# Mutations in a minibinder against a HIT domain-containing protein

The target is a HIT domain-containing protein from Actinomycetota.

Target sequence: MADGLNRMWAGWRGEYVAGIGEVPTDGCPLCGAVDPSGPQADWIVHRGRNCSVILNAFPYTSGHVLVLVNRHVASLESLTGDEADELWRLVRHSHRAIMAAYSPDGANIGANLGTAAGAGVPDHLHLHVLPRWEADTSFVTSVAGMRVLPEALDETAAKLKAAWPTDRPGTGRREADAS

Starting binder sequence: MEVYLQPASGKNREYYVALFEEAAEKAKEKGGDEESILEAAKDFAQTLKDDGVKFYVREKDGDIFILVLN

This is the structural model for those sequences.
Amino acid sequence: MADGLNRMWAGWRGEYVAGIGEVPTDGCPLCGAVDPSGPQADWIVHRGRNCSVILNAFPYTSGHVLVLVNRHVASLESLTGDEADELWRLVRHSHRAIMAAYSPDGANIGANLGTAAGAGVPDHLHLHVLPRWEADTSFVTSVAGMRVLPEALDETAAKLKAAWPTDRPGTGRREADAS
Amino acid sequence: MEVYLQPASGKNREYYVALFEEAAEKAKEKGGDEESILEAAKDFAQTLKDDGVKFYVREKDGDIFILVLN
């Protein structure tokens, strides 16, 4: 039996979540999230050859990104060498972008491997990179268990895209010079 | 159980944040229990619907997220 709280919320999802119901039939929300033609494309902070950096759409802390392979794979052992190298490079770039954009007191970097570790999408490997503050001042207010996150996802995307490192710091080369 | 508002970036951000905070105060006045919180959040979401604002609701780890879109 679904708990009555969740059933109340499920009644409102139909008007908006129809767009989510259009995610490909493989059922993987992260495959959908890295699709540059998909409905969440504006929240892709960086798309590399083998890996992507996307916003966590439902973060507890603003600036939380997911770093993941574009291919639908579940395990570290399934990664190719190129995928593993890029994945770690994008974790490092994500950390730099977060530090530049938010000046946090620290950061968490990690993965939840498998459902027992709390993975929400255990079949698609992803690493979390998120800013942390000593008091976690990212919450604006909390009254009666209702909280407001301090910024919109579009603002987070803009900050991280603007702060995204160039590939070769110290060489002077720019990656995507459109100007 | 917590209810999180992920606000939109548009001109109406401050307005809907204020409405969400008013809903939270009403839940507090009714005792701050889970039923009062959900009632307040549902009323807030109904205001979004009535105003034609697109939004997204997701449950995660026993918490509820309302993602307001532009």
């Amino acid at each position: 039996m679904a708990d009555g709280l969740n059933r109340m919320w499920a009644g409102w999802r139909g008007e908006y979540v129809a767009g989510i119901g259009e995610v490909p039939t493989d059922g993987c929300p992260l495959c959908g999230a890295v699709d540059p033609s998909g409905p969440q494309a504006d929240w892709i902070v960086h798309r590399g050859r083998n890996c992507s950096v996307i916003l966590n759409a439902f973060p507890y802390t603003s600036g939380h990104v997911l770093v993941l392979v574009n291919r639908h794979v579940a395990s570290l052992e399934s990664l190719t060498g190129d995928e593993a190298d890029e994945l770690w490079r994008l974790v490092r770039h994500s950390h730099r972008a977060i530090m530049a954009a938010y000046s946090p007191d620290g950061a968490n970097i990690g993965a939840n491997l498998g459902t027992a570790a709390g993975a929400g999408v255990p079949d698609h490997l992803h690493l979390h990179v998120l800013p942390r503050w000593e008091a976690d001042t990212s919450f604006v207010t909390s009254v009666a268990g209702m909280r407001v996150l301090p910024e919109a996802l579009d603002e987070t995307a803009a900050k991280l895209k603007a702060a995204w490192p160039t590939d070769r710091p110290g060489t002077g080369r720019r990656e995507a010079d459109a100007s | 159980m917590e209810v999180y508002l992920q606000p939109a970036s548009g001109k109406n951000r401050e307005y809907y944040v204020a409405l969400f905070e008013e809903a939270a105060e009403k839940a507090k006045e009714k005792g701050g229990d889970e039923e009062s919180i959900l009632e307040a959040a549902k009323d807030f979401a109904q205001t979004l619907k009535d105003d034609g604002v697109k939004f997204y609701v997701r449950e995660k780890d026993g918490d509820i997220f309302i993602l307001v879109l532009n």

All structures and binding effects described here are computed, and none has been measured in a laboratory.

(1) The first variant changes L to D at binder position 5. This first-strand leucine packs against target V148 and forms backbone hydrogen bonds with target R147 and L149. Relative to the starting design, predicted affinity decreases sharply, so that design remains the running best. No reliable pose emerges, plausibly because burying a charge beside valine disrupts the strand pairing.

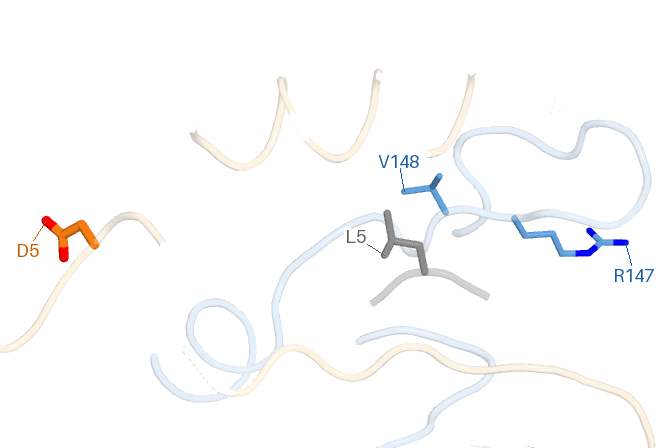
L to D at position 5, overlaid on the earlier pose, with the old side chain gray, the new one orange and target R147 and V148 blue. Each close-up shows one of several predicted models, with close polar atoms joined by dashes; a bond that most other predictions lack is treated as absent in the text.

(2) This variant combines E to Q at position 25 and F to Q at position 65. E25 grazes target V143, while F65 rests against target F58 and Y60. Predicted affinity holds, and neither mutation is kept. Q65 loses the Y60 contact but packs against F58 and hydrogen-bonds to its backbone, which may compensate for the missing ring.

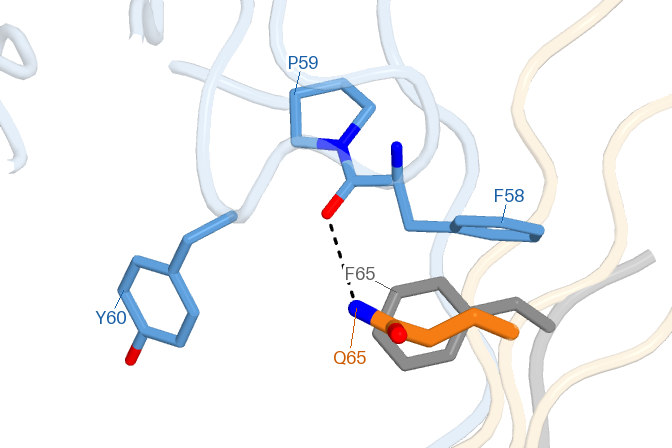
F to Q at position 65, with target F58, P59 and Y60.

(3) The mutations are R to H at position 13, A to M at 23, F to V at 55 and E to T at 59. R13 bonds to the target P150 backbone and forms a salt bridge with target E155; the others make marginal contact. Afterward, modelled affinity is much lower, and all are discarded. The binding mode is uncertain, though histidine may lack the reach and charge of arginine.

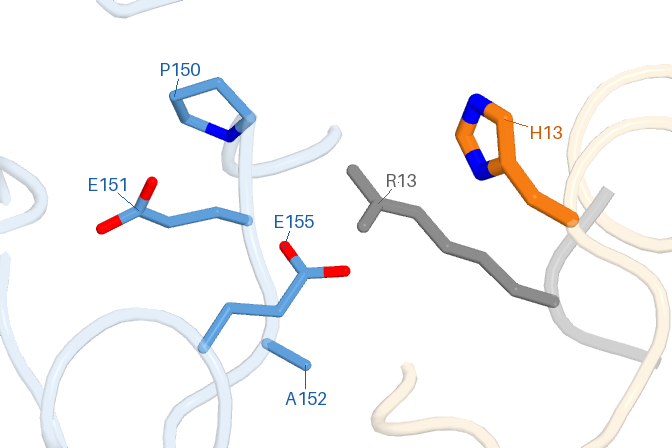
R to H at position 13, overlaid on the earlier pose, with target P150 and E155.

(4) K to I at position 60 accompanies L to I at position 67. K60 hydrogen-bonds with target F58 and Y60, and L67 lies against target W43, F58 and L153. Expected affinity moves downward, and the running best stands. Without a dependable pose, the loss cannot be assigned to either mutation.

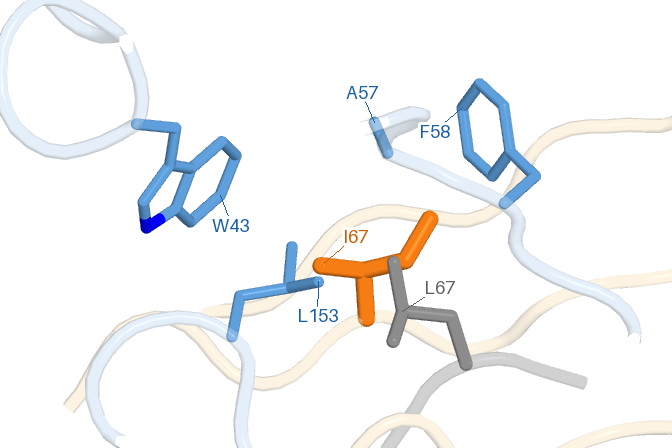
L to I at position 67, with target W43, F58 and L153.

(5) I to M at position 37 alters a second-helix residue touching target A144 and M146. The prediction is better, and this variant becomes the running best. M37 contacts target G145 and M146, and binder V3 also gains contact with M146. The flexible, unbranched methionine probably fits this surface more easily.

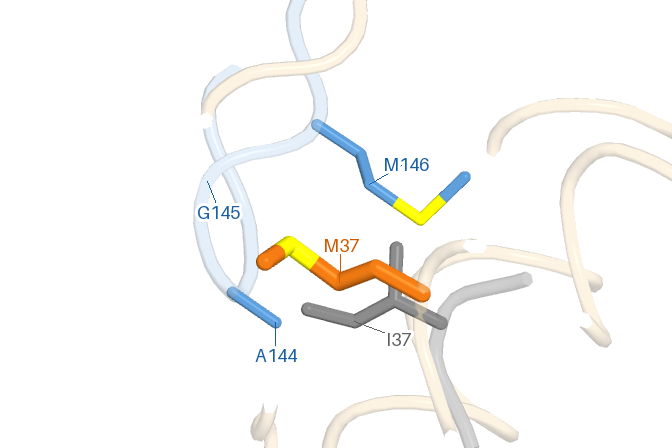
I to M at position 37, with target A144, G145 and M146.

(6) This variant carries V to K at position 3, K to R at 49, K to L at 60 and D to N at 63. V3 pairs with the target backbone and touches target M146, K49 meets target Y16, and K60 and D63 contact target Y60. Predicted recognition is far poorer, and the set is dropped. No pose is well defined; a charge beside nonpolar M146 is one possible cause.

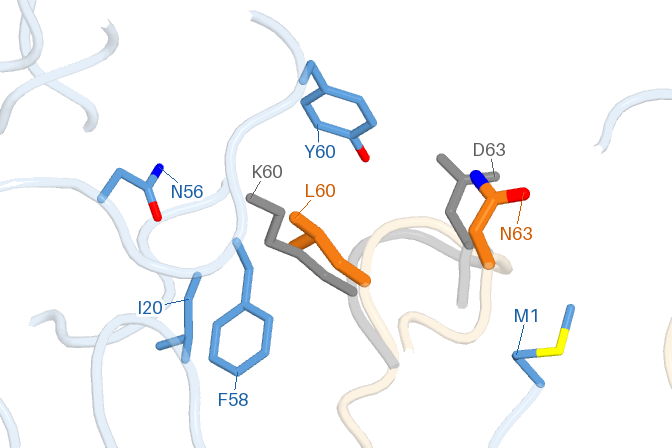
D to N at position 63 and K to L at 60, overlaid on the earlier pose, with target F58 and Y60.

(7) A to V at position 24 joins R to I at position 58. A24 sits against target V143 and M146, and R58 against target F58. Computed affinity decreases greatly against the running best, which is retained. The placement is unreliable, but valine may crowd a space suited to alanine.

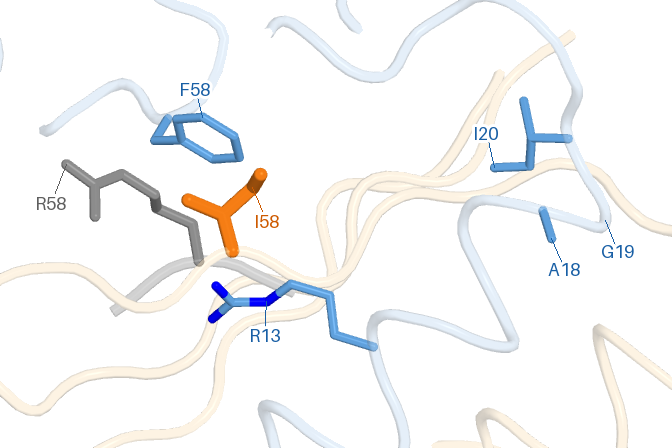
R to I at position 58, with target I20 and F58.

(8) F to W at position 65 enlarges the ring touching target F58 and Y60. As a result, predicted affinity decreases, and phenylalanine stays. W65 contacts target F58 and L149, while binder positions 4, 60 and 65 all stop packing against Y60. The extra bulk appears to disturb this cluster.

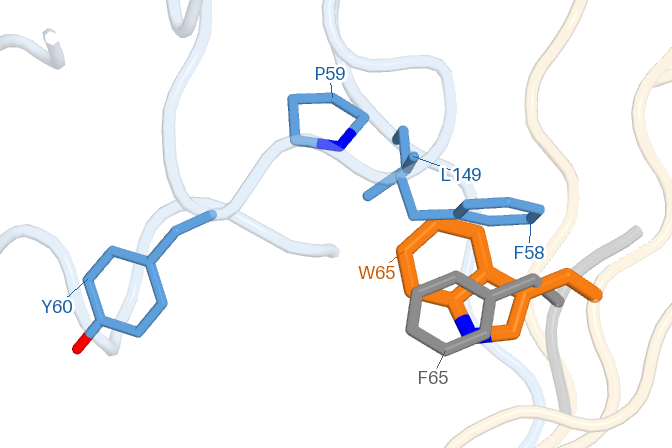
F to W at position 65, with target F58, Y60 and L149.

(9) The mutations are M to Y at position 1, A to F at 23, A to N at 45 and E to W at 59. Only A45 has substantial contact, with target W12. Expected affinity is much lower, and none is kept. No trustworthy complex is available to explain this, although polar asparagine may suit tryptophan poorly.

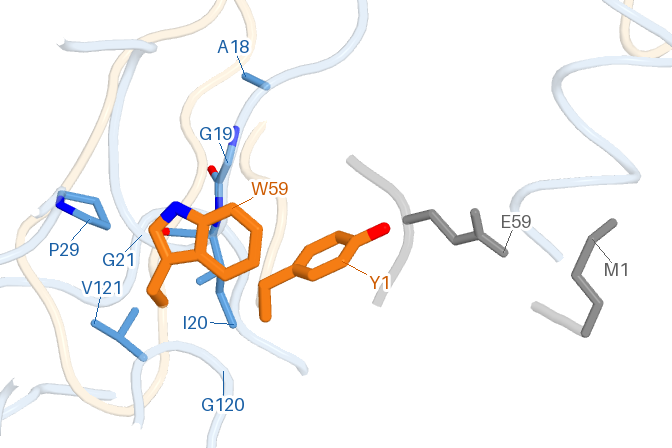
E to W at position 59 and M to Y at 1, overlaid on the earlier pose, with target I20, P29 and V121.

(10) L to R at position 67 replaces the leucine contacting target W43, F58 and L153. Modelled affinity moves downward, so leucine stays. R67 hydrogen-bonds to the target A57 backbone, but both it and binder L69 lose their packing against W43. The new bond probably does not repay placing a charge in a hydrophobic patch.

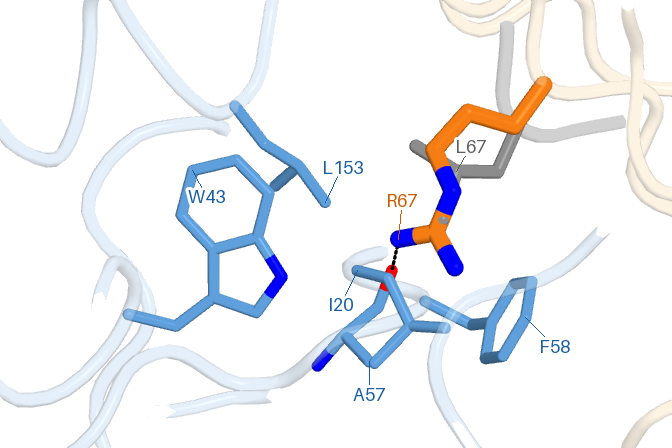
L to R at position 67, with target W43, A57, F58 and L153.

(11) S to Q at position 9 comes with F to E at position 20. S9 hydrogen-bonds to target D154, and F20 covers target M146, R147 and V148. The prediction is far worse, leaving the running best unchanged. The binder is not reliably placed, and exchanging a well-packed ring for a carboxylate seems the likelier cause.

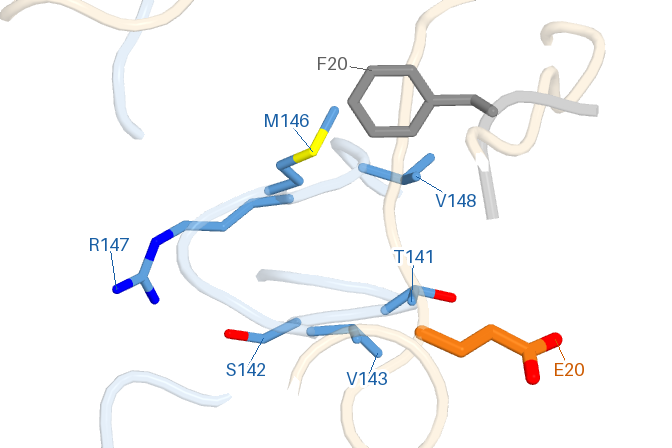
F to E at position 20, overlaid on the earlier pose, with target M146, R147 and V148.

(12) This variant pairs Y to E at position 56 with K to I at position 60. Y56 touches target V23, and K60 engages target F58 and Y60. Predicted recognition is poorer, and the pair is dropped. I60 packs against F58 and bonds through its backbone to Y60, whereas E56 only brushes F58, suggesting that losing the tyrosine is costly.

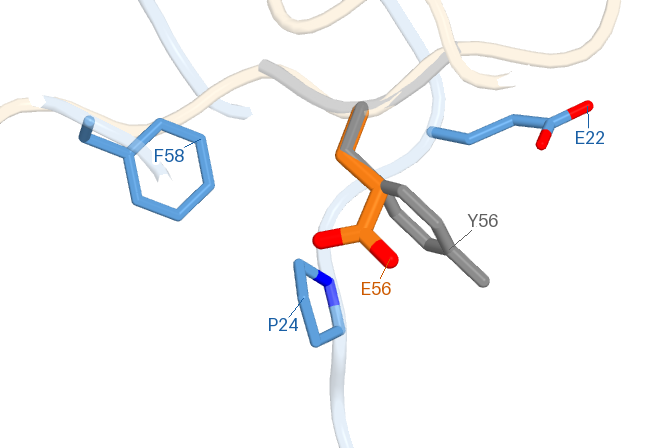
Y to E at position 56, with the old binder overlaid on the new pose, near target E22, P24 and F58.

(13) L to H at position 5 accompanies A to I at position 41. L5 pairs with the target strand at V148, and A41 lightly touches target M146. Computed affinity decreases steeply from the running best, and both are rejected. No clear pose results; either polarity at position 5 or bulk at 41 could be responsible.

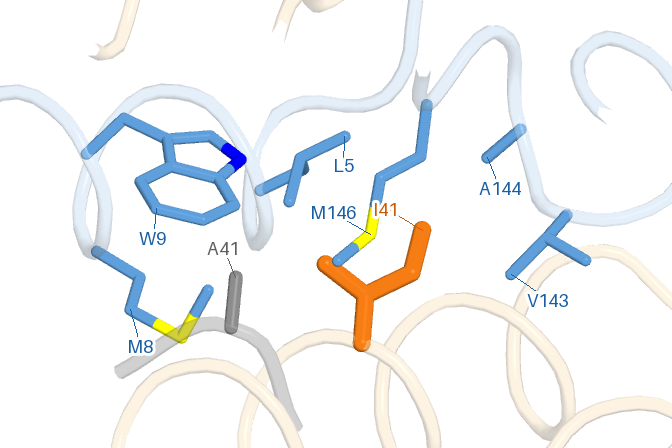
A to I at position 41, with target M8, W9 and M146.

(14) The mutations are E to S at position 34, M to I at 37, F to D at 55 and E to R at 59. M37 contacts target G145 and M146, F55 contacts target Y16, and the glutamates touch little. Predicted affinity decreases greatly, and none is kept. The pose is unresolved, but undoing the methionine gain and losing an aromatic contact may both contribute.

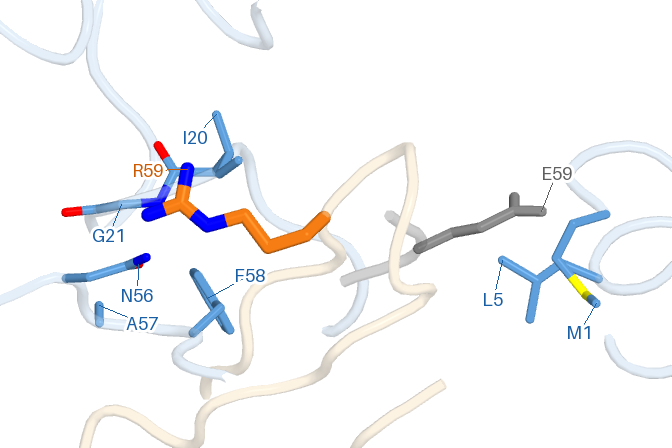
E to R at position 59, overlaid on the earlier pose, with target I20, N56 and F58.

(15) I to F at position 64 joins L to E at position 67. I64 has no consistent contact, while L67 meets target W43, F58 and L153. Modelled affinity is far lower, and the running best stands. F64 reaches target W9, but E67 only skims W43 and L153, again suggesting that this patch disfavors charge.

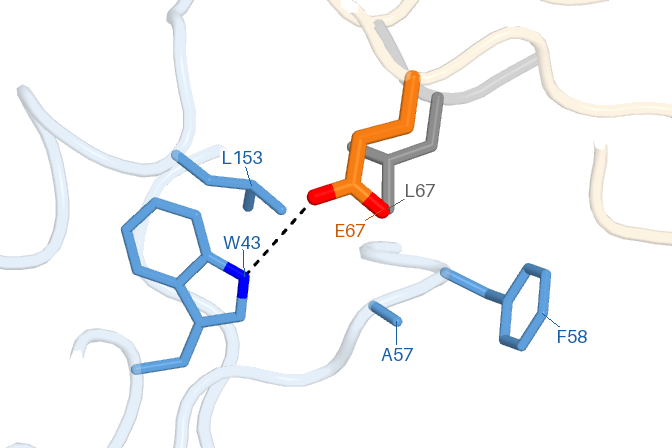
L to E at position 67, with target W43, F58 and L153.

(16) This variant carries L to R at position 5, E to Y at 39, K to N at 49 and L to F at 67. On the target, L5 contacts V148, E39 grazes M8, K49 meets Y16 and L67 occupies the W43 patch. Expected affinity moves sharply downward, and the set is discarded. No firm pose emerges, as with the other variants replacing L5, making that mutation a plausible cause.

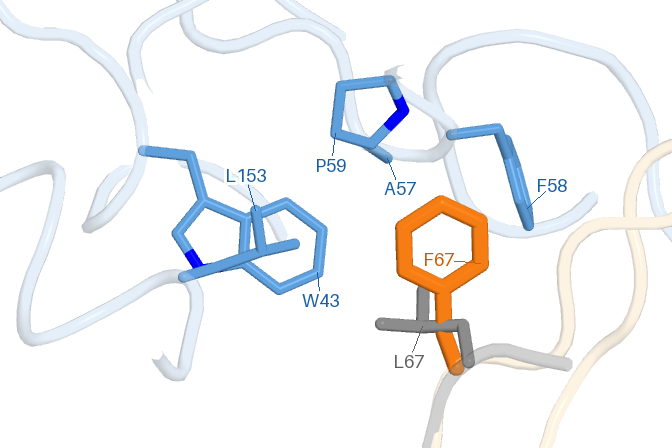
L to F at position 67, overlaid on the earlier pose, with target W43, F58 and L153.

(17) R to Y at position 13 comes with A to I at position 45. R13 forms a salt bridge with target E155, and A45 touches target W12. The prediction is better, and both mutations enter the running best. Y13 hydrogen-bonds to the target backbone at L149, P150 and E151 and packs against E151 and A152. I45 retains the W12 contact, and binder P7 gains a backbone bond with target L153. A closer fit along this target loop or more nonpolar surface against W12 could explain the gain.

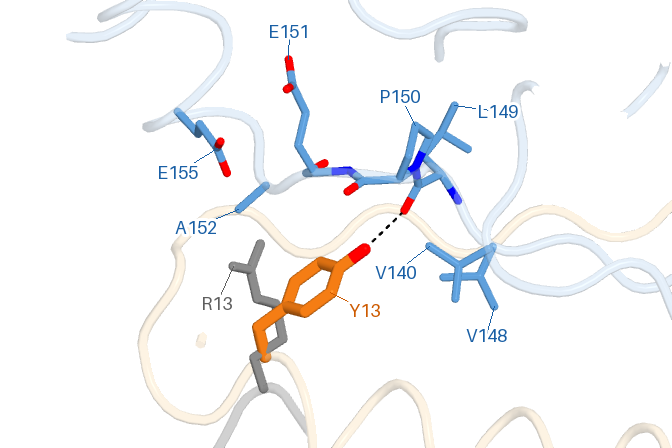
R to Y at position 13, with target L149, P150, E151, A152 and E155.

(18) The mutations are Y to F at position 4, G to K at 10, K to E at 42 and K to I at 60. On the target, Y4 contacts Y60, F139, R147 and L149, the G10 backbone bonds to D154, K42 meets W12, and K60 now only grazes Y60 and G118. Predicted recognition is better, and all four are kept. F4 preserves the ring contacts, K10 adds a salt bridge with target E155, and E42 makes little contact. I60 gains packing against target F58 and a backbone bond to Y60. K10 and I60 are plausible contributors, though neither is tested alone.

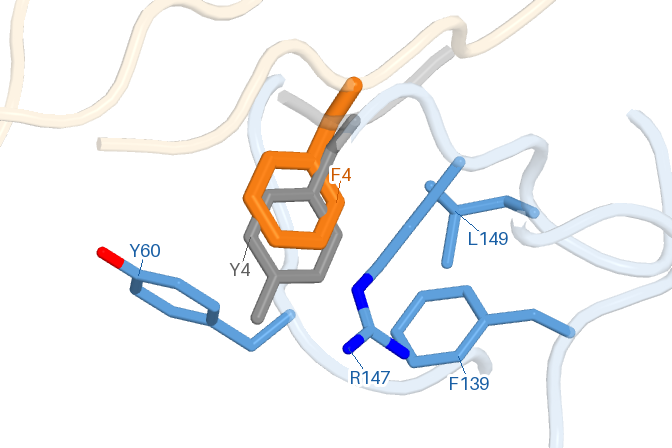
Y to F at position 4, with target Y60, F139, R147 and L149.

Variant 18 is the overall best, carrying F4, K10, Y13, M37, E42, I45 and I60. It is predicted to bind far better than the starting design, and its interface is modelled with confidence.

Final binder sequence: MEVFLQPASKKNYEYYVALFEEAAEKAKEKGGDEESMLEAAEDFIQTLKDDGVKFYVREIDGDIFILVLN

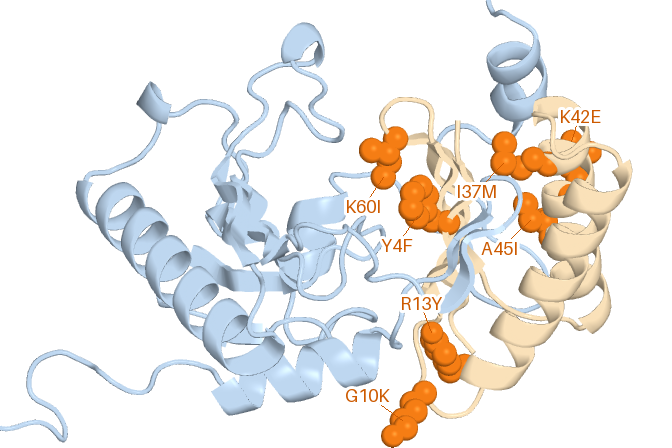
The final complex, with the target pale blue, the binder pale orange and side chains that differ from the start as orange spheres.

The predictions favor a binder whose first strand pairs, through positions 3 and 5, with the backbone of target G145, R147 and L149. Nonpolar side chains surround this pairing: an aromatic ring at binder position 4, leucine at 5, phenylalanine at 20, alanine at 24 and methionine at 37, the only gain traced to a single mutation. A second patch, around target F58, favors leucine at binder position 67 and accepts phenylalanine or glutamine at 65.

In combination with other mutations, the predictions also favor tyrosine at binder position 13 along the target P150 loop, lysine at 10 near target E155, and isoleucine at 45 against target W12. Isoleucine at 60 appears in both better and worse variants, so its own effect is unsettled. The predictions disfavor charge at positions 5 and 67 and tryptophan at 65. Less directly, they argue against charge at position 3 and against replacing the aromatic residues at 20, 55 and 56 with acidic ones.